Side-chain substitutions in a minibinder against ribosomal protein uL14

The target was uL14, a protein of the large ribosomal subunit: VFKYYIQRFRISLGLPVGAVINCADNTGAKNLYIISVKGIKGRLNRLPAAGVGDMVMATVKKGKPELRKKVHPAVVIRQRKSYRRKDGVFLYFEDNAGVIVNNKGEMKGSAITGPVAKECADLWPRIASNAGSIA

The starting design was a 63-residue minibinder: MSEFDRQVRGQLIEAFEEAKRRPGFDAEEHFRWLENVLREMVEFFGLNREVAELIFREIKARN

Predicted starting complex, target first:
């Protein structure tokens, strides 16, 4: 944890590799198993856990057959692990959730169930555009 | 072999190569993590067991 920290205010990472999270989009996937965390924008500080706004590679454990047995990029939109925002507010979400995207961050689905964390929406405009609420 | 097996292999190799670049990389810790992930992929996600063994050996050989 210390190595993720000193340079900037940051989100406590609550989703290790191997975690199962809800899929909040309308693709037909019910959940996602995280197999790796992408360091697309980050430095070496992204492993072994993900938090809101991180892109991960995941597989579908429950969902439509056409989505299973495939590895999907996904972005974490909610986490249960609390974290502190710059204004000093601590918050957490009721679940851990993600949405399936392509490598460019464009959603495979067209709708998101539940709120999208502001940290995720700020990083991923395509996800923000499909969000019904941003918290 | 299968497209799924290839995708899993690719992601795990990429994760290992990225992890090696980090200060303080611990290969033994990474290999324990890798074994756990491969076991779950075989048991719950349909990864072929022989492919999982080859992935593990391939990644260890890259160390």

The site on the target combined strands, carrying Tyr33, Ile35, Met57 and Thr59 through Lys61, with loops that included Val17, Lys38, Gly39, Leu47 and Lys69 through Val71. The binder faced it with two helices. Phe4, Gln7, Gln11 and Glu14 made contact from the first, and Trp33, Glu40, Met41 and Phe45 from the second. All structures and binding effects here were predicted from computer-generated interfaces, and none was measured. Each mutant was made from the best design so far and compared with it.

Per the model, changing the binder's Phe45 to Tyr probably impaired recognition of the target severely. The phenylalanine, on the second helix, had rested against target Tyr33, Thr59, Val60 and Lys61, whereas the mutant could not be placed reliably. Tyrosine adds only a hydroxyl, so this spot may have lacked either the room or a hydrogen-bonding partner for it.

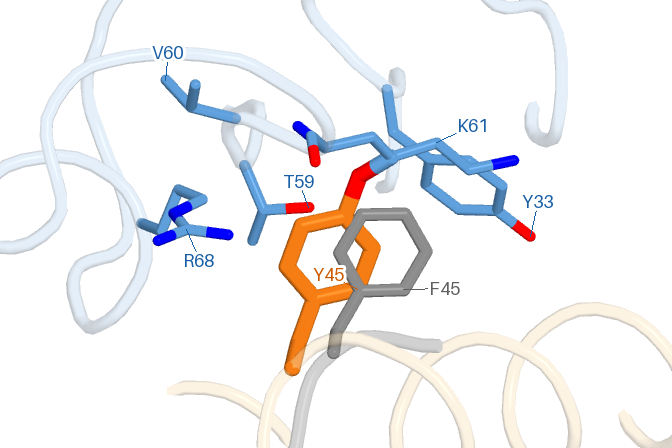
Binder Phe45 to Tyr, with the old side chain in gray, the new one in orange, and target Tyr33, Thr59, Val60, Lys61 and Arg68 in blue. Throughout, dashed lines are the polar contacts of just the one model drawn; the text goes by what most predictions agree on, which may be fewer bonds.

When introduced into the starting design, Phe45 to Trp greatly impaired predicted binding. No dependable arrangement of the two proteins emerged. Tryptophan is aromatic and largely nonpolar too, but its double ring was perhaps too big for the surface that phenylalanine had covered beside target Tyr33.

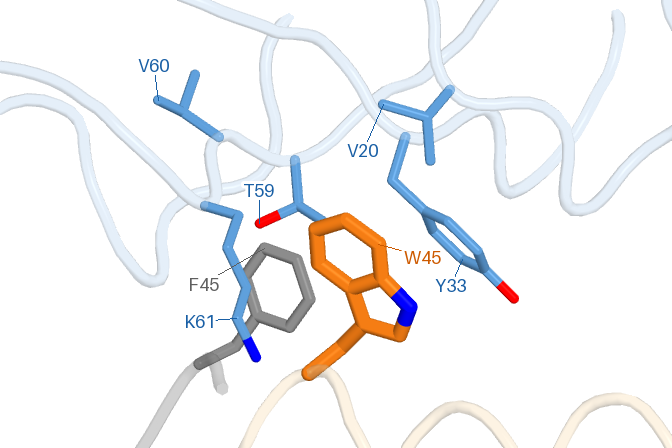
Binder Phe45 to Trp, with target Val20, Tyr33, Thr59, Val60 and Lys61.

Following Phe45 to Asn, the binder was expected to hold the target less tightly, though the drop was smaller than with either aromatic replacement. Its position was again uncertain. A short polar amide would be a poor stand-in for a broad nonpolar ring lying across the target's strands.

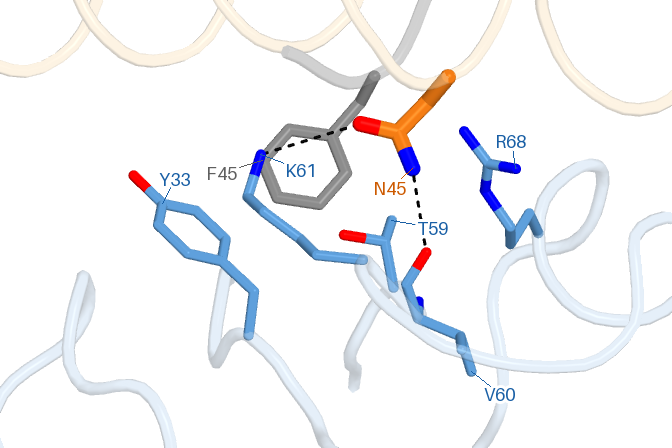
Binder Phe45 to Asn, near target Tyr33, Thr59, Val60, Lys61 and Arg68.

The model suggested that Glu40 to Asp left affinity lower than before. Glu40, on the binder's second helix, had leaned against target Tyr33 and formed a hydrogen bond with it. Aspartate keeps the charge but is one carbon shorter. Reach may have mattered in this sequence, although the mutant complex was too uncertain to show it.

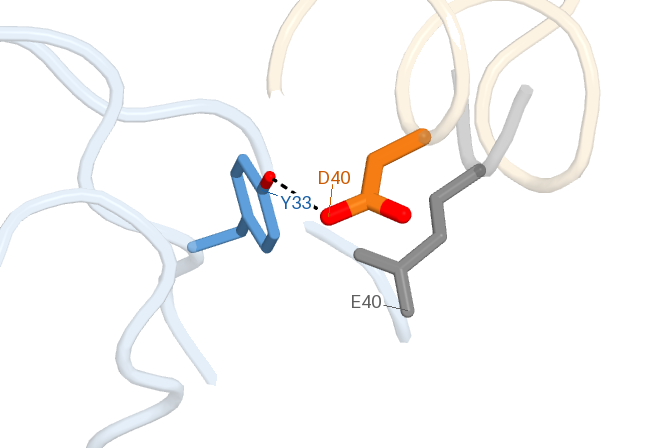
Binder Glu40 to Asp, beside target Tyr33.

Per the model, Met41 to Leu probably enhanced recognition of the target. Both side chains lay against target Tyr33 from the second helix, and binder Phe4 lost its contact with target Thr59, so the contacts did not explain the gain. Leucine is less flexible than methionine and may have given up less freedom on binding. This mutant became the best design so far.

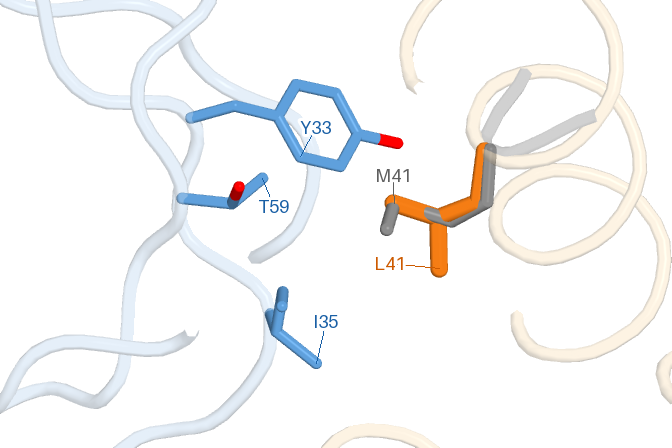
Binder Met41 to Leu, with target Tyr33, Ile35 and Thr59.

Introduced together, Phe4 to Trp, Leu41 to Arg and Phe44 to Met sharply impaired predicted binding. Binder Phe4 had nestled against target Lys69, Lys70 and Val71, Leu41 against target Tyr33, and Phe44 against target Lys61. The model found no convincing placement for the mutant. A charge at a nonpolar contact could have been costly, but so could either of the other substitutions.

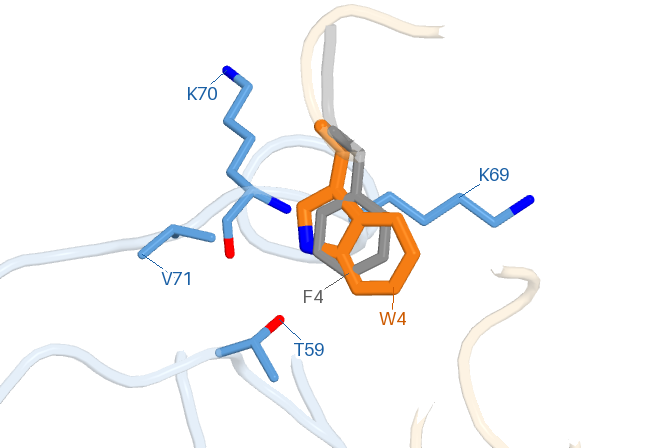
Binder Phe4 to Trp, laid onto the earlier design's pose, with target Thr59, Lys69, Lys70 and Val71.

Following Gln11 to Val, the binder was predicted to bind much more tightly. In the best design so far, this first-helix glutamine had touched target Met57 and hydrogen-bonded to target Lys38. Valine sat against both Ile35 and Met57 of the target, which suggested that a compact nonpolar group suited this greasy patch better than an amide. The gain came even though binder Glu14 lost its salt bridge to target Lys38 and binder Phe44 left target Lys61. Val11 was carried forward with Leu41.

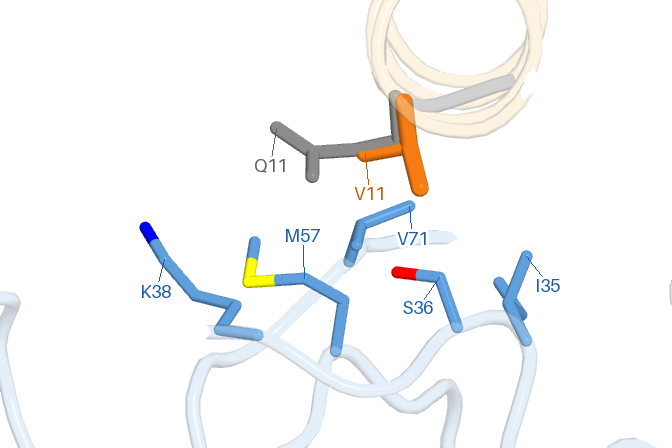
Binder Gln11 to Val, with target Ile35, Ser36, Lys38, Met57 and Val71.

The model suggested that Val11 to Asn left affinity far lower than before. Asparagine still reached target Ile35 and Met57, although the neighboring binder Leu12 lost contact with Ile35. Both amides tried here had now ranked well below valine, probably because a polar group pressed onto a nonpolar surface sheds water and gets little in return.

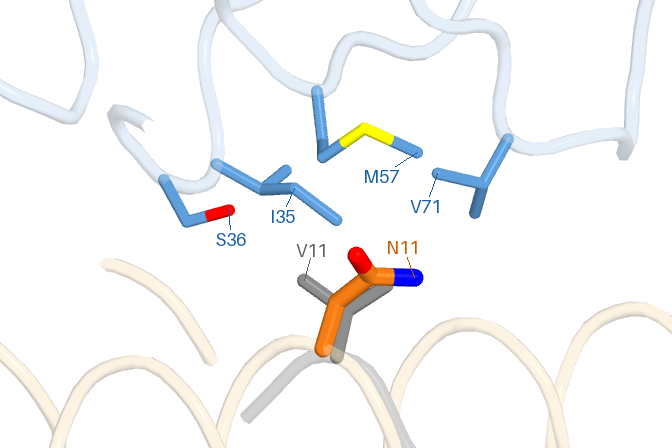
Binder Val11 to Asn, with target Ile35, Ser36, Met57 and Val71.

Per the model, Phe45 to Gly probably weakened recognition a great deal. The ring's contacts with target Tyr33, Thr59, Val60 and Lys61 vanished, and glycine only grazed target Lys69. Elsewhere, binder Phe4 gained target Thr59, and binder Val37 met target Ile35 while binder Leu12 left it. Those changes apparently could not make up for the missing ring, and glycine may also have loosened the helix.

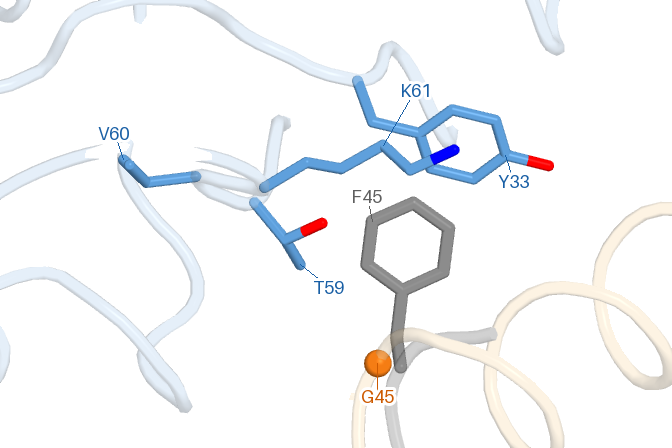
Binder Phe45 to Gly, with target Tyr33, Thr59, Val60 and Lys61.

When introduced as a set, Glu29 to Ala, Trp33 to Met and Glu40 to Asp improved predicted binding. All three lay on the binder's second helix. Ala29 kept the contact with target Leu47 without holding a charge beside it. Met33 touched target Val17 and Leu47, as the tryptophan had, and added target Pro48. Asp40 preserved both the hydrogen bond and the packing with target Tyr33, while binder Val11 lost target Ile35.

A better match to the target's nonpolar loop residues was a plausible reason, but no single substitution could be credited. Glu40 to Asp had been unfavorable alone in the starting design, so it may have been a passenger here or behaved differently in its new setting. All three were carried forward.

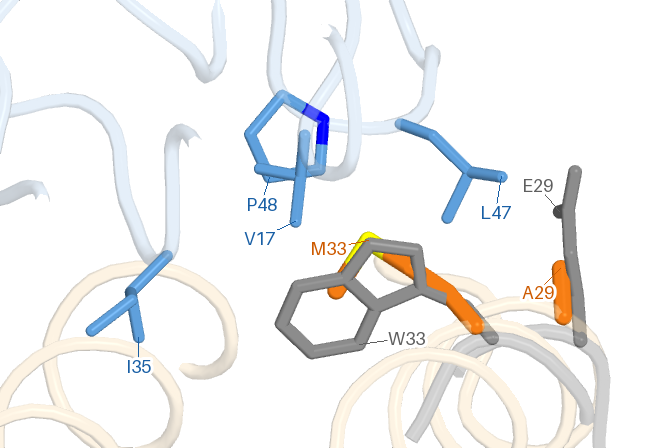
Binder Trp33 to Met and Glu29 to Ala, with target Val17, Ile35, Leu47 and Pro48.

Following Asp40 to Gly, the binder was expected to bind far less tightly. Glycine removed the side chain that had hydrogen-bonded to target Tyr33, and the model could no longer settle on a bound position. Both the lost interaction and a more flexible helix may have contributed.

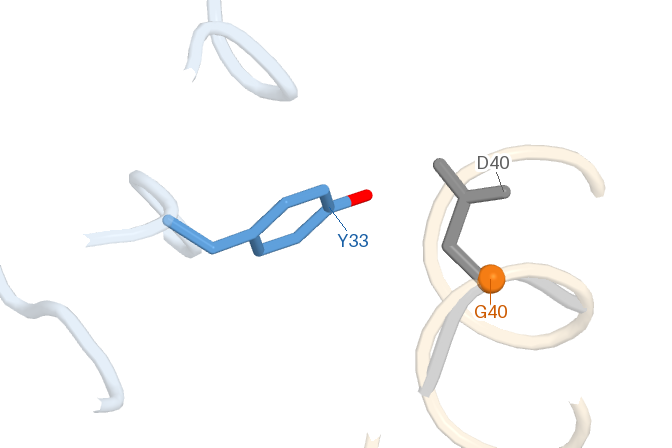
Binder Asp40 to Gly, laid onto the earlier design's pose, with target Tyr33.

The model suggested that Glu14 to His left affinity much lower. Neither side chain made a consistent target contact from this first-helix position, so local contacts offered no explanation. The binder as a whole shifted, however. Its Glu18 lost a hydrogen bond to the backbone of target Gly39, its Leu41 came away from target Tyr33, and its Phe4 picked up target Thr59. The effect therefore seemed indirect.

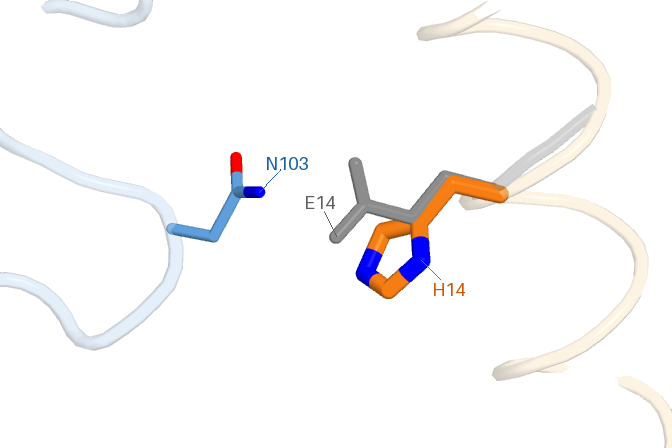
Binder Glu14 to His, with the old binder laid onto the new pose and target Asn103 drawn.

Per the model, Leu41 to Phe probably impaired recognition. The ring kept leucine's contacts with target Tyr33 and Ile35 and added Thr59. Binder Val11, His30 and Phe44 also gained contacts, with target Ile35, Leu47 and Lys61 respectively, but binder Phe45 lost target Val60. The larger side chain may have crowded Phe45, one helical turn away, at a cost that the extra contacts did not repay.

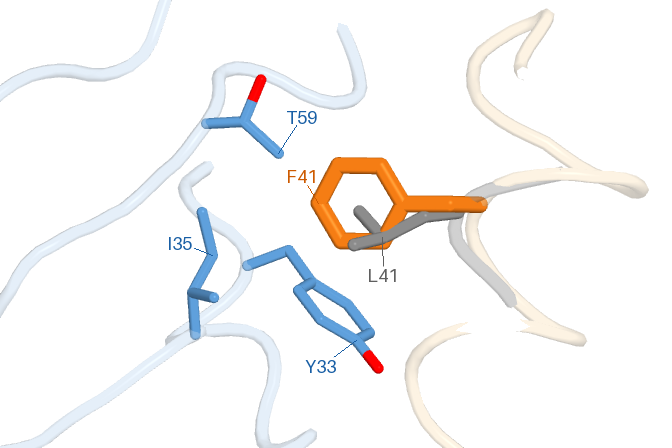
Binder Leu41 to Phe, with target Tyr33, Ile35 and Thr59.

Introduced into this binder together, Gln7 to Val, Phe25 to Tyr and Leu41 to Ile strongly impaired computed binding. Binder Gln7 had hydrogen-bonded to the backbone of target Val71, the loop residue Phe25 had just brushed target Asn45, and Leu41 had lain against target Tyr33 and Ile35. The mutant gave no trustworthy complex. Valine's side chain cannot form that hydrogen bond, and both valine and isoleucine branch close to the backbone, which helices tend to disfavor. The individual effects could not be separated.

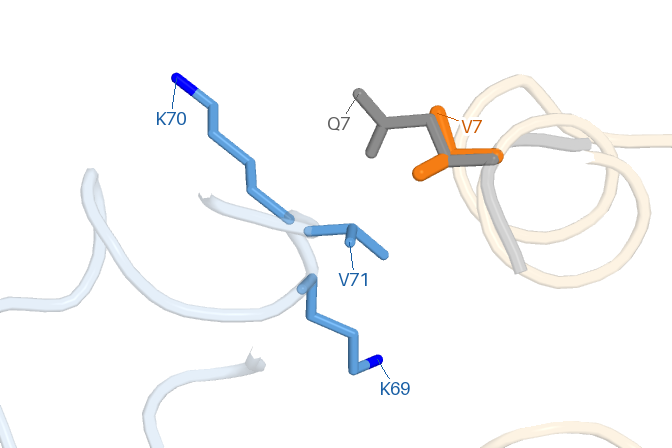
Binder Gln7 to Val, laid onto the earlier design's pose, with target Lys69, Lys70 and Val71.

Following Val37 to Ile, the binder was predicted to hold the target much less tightly. From the second helix, valine had only skimmed target Val17, Tyr33 and Ile35. Isoleucine made fuller contact with Val17 and Ile35, but the hydrogen bond from binder Glu18 to target Gly39 disappeared. One extra carbon may have been enough to wedge the surfaces out of alignment.

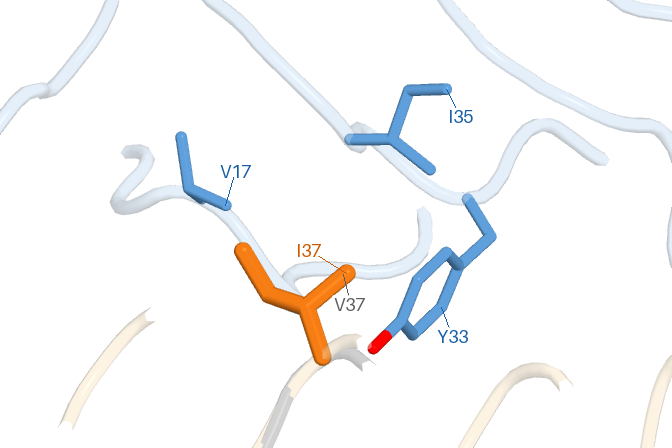
Binder Val37 to Ile, with target Val17, Tyr33 and Ile35.

The model suggested that Gln7 to Tyr, Arg22 to Asn and Asp40 to Asn together left affinity far lower. Binder Tyr7 stayed against target Val71 but lacked glutamine's hydrogen bond to its backbone. In the binder's loop, Arg22 had bonded to the backbone of target Gly39, whereas the shorter Asn22 made only glancing contact with target Ile40, Arg43 and Asn45. Asn40 retained the interactions with target Tyr33, and binder Val11 and His30 gained target Ile35 and Pro48, respectively. The lost backbone bonds were a reasonable suspect, though neither was tested alone.

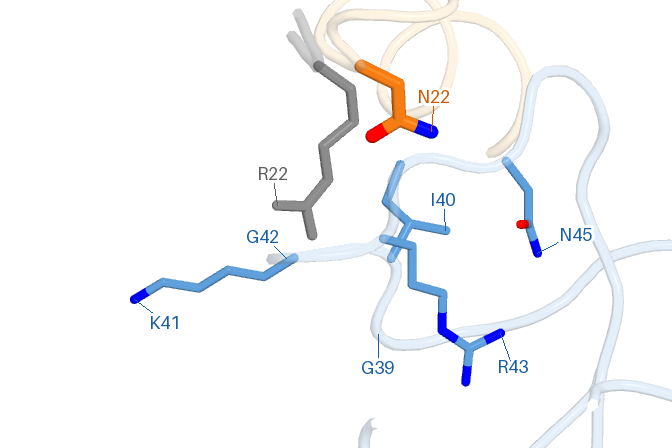
Binder Arg22 to Asn, with target Gly39 through Arg43 and Asn45.

Per the model, Val8 to Ala probably did great harm to recognition. This first-helix valine had made only light contact with target Val71, yet without it the binder had no well-defined placement. So faint a contact did not account for the result, and the valine may instead have supported the binder's own fold.

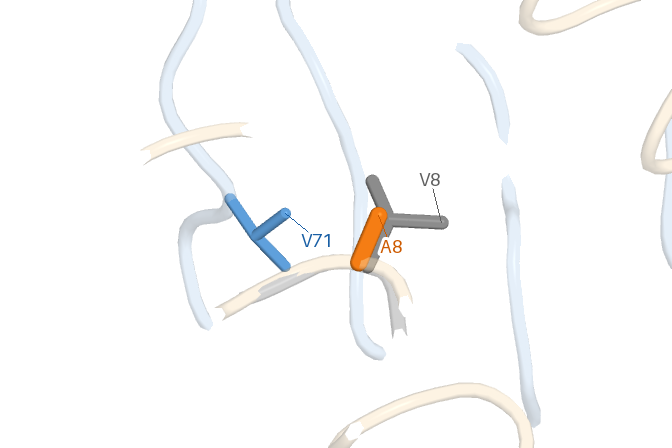
Binder Val8 to Ala, laid onto the earlier design's pose, with target Val71.

When combined in this binder, Gln7 to Ile, Ala15 to Leu and Arg22 to Lys severely impaired predicted binding. Binder Gln7 and Arg22 had bonded to the target backbone at Val71 and Gly39, and Ala15, on the first helix, had sat just within reach of target Ser36. The mutant's docking was unresolved. Isoleucine offers no side-chain hydrogen bond, leucine needs more room than alanine, and lysine has fewer bonding options than arginine, so any of them could have contributed.

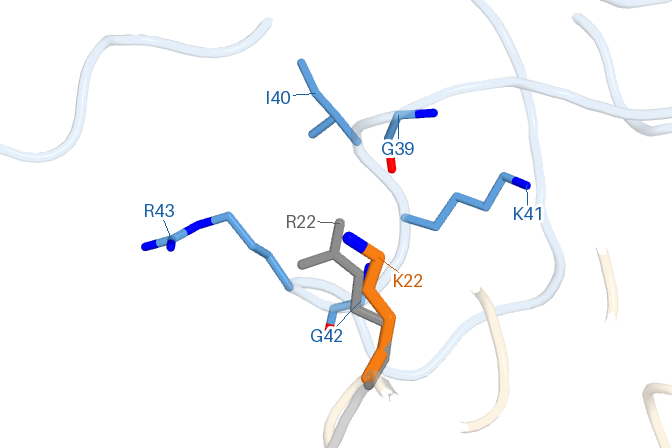
Binder Arg22 to Lys, laid onto the earlier design's pose, with target Gly39 through Arg43.

The best design overall carried Gln11 to Val, Glu29 to Ala, Trp33 to Met, Glu40 to Asp and Met41 to Leu. It ranked far above the start in predicted binding, and its interface was modelled with confidence.

Its sequence was: MSEFDRQVRGVLIEAFEEAKRRPGFDAEAHFRMLENVLRDLVEFFGLNREVAELIFREIKARN

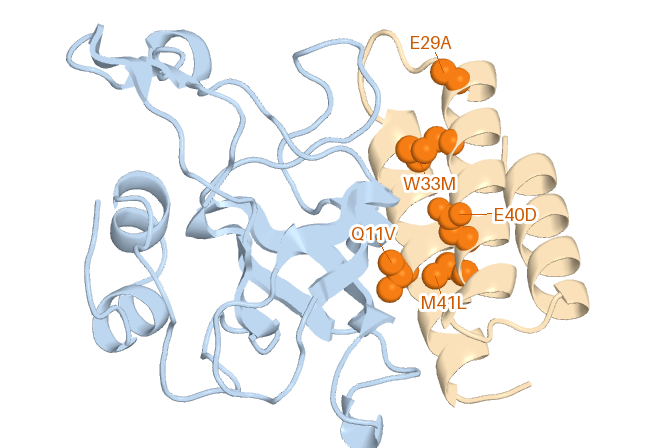
The whole final complex, with the target in pale blue, the binder in pale orange, and side chains that differ from the start as orange spheres.

Against this target, the predictions favored closely fitted nonpolar side chains over the strands: binder Phe45 on target Tyr33 and Thr59 through Lys61, Leu41 on target Tyr33 and Ile35, Leu12 on target Ile35, and Val11 on target Met57. Binder Ala29 and Met33 covered the target's loop patch of Val17, Leu47 and Pro48, though they were tested only within a group. Around these lay hydrogen bonds, from binder Gln7 to the backbone of target Val71, from binder Glu18 and Arg22 to the backbone of target Gly39, and from an acidic side chain at binder position 40 to target Tyr33.

In the binder, the predictions disfavored every replacement tried for Phe45, amides at position 11, glycine at 40, and extra bulk at 37 or 41. Mutants that altered Gln7 or Arg22 also fared poorly, always alongside other substitutions. Keeping Val8 and Glu14 was favored too, even though they had little direct contact with the target in the best design.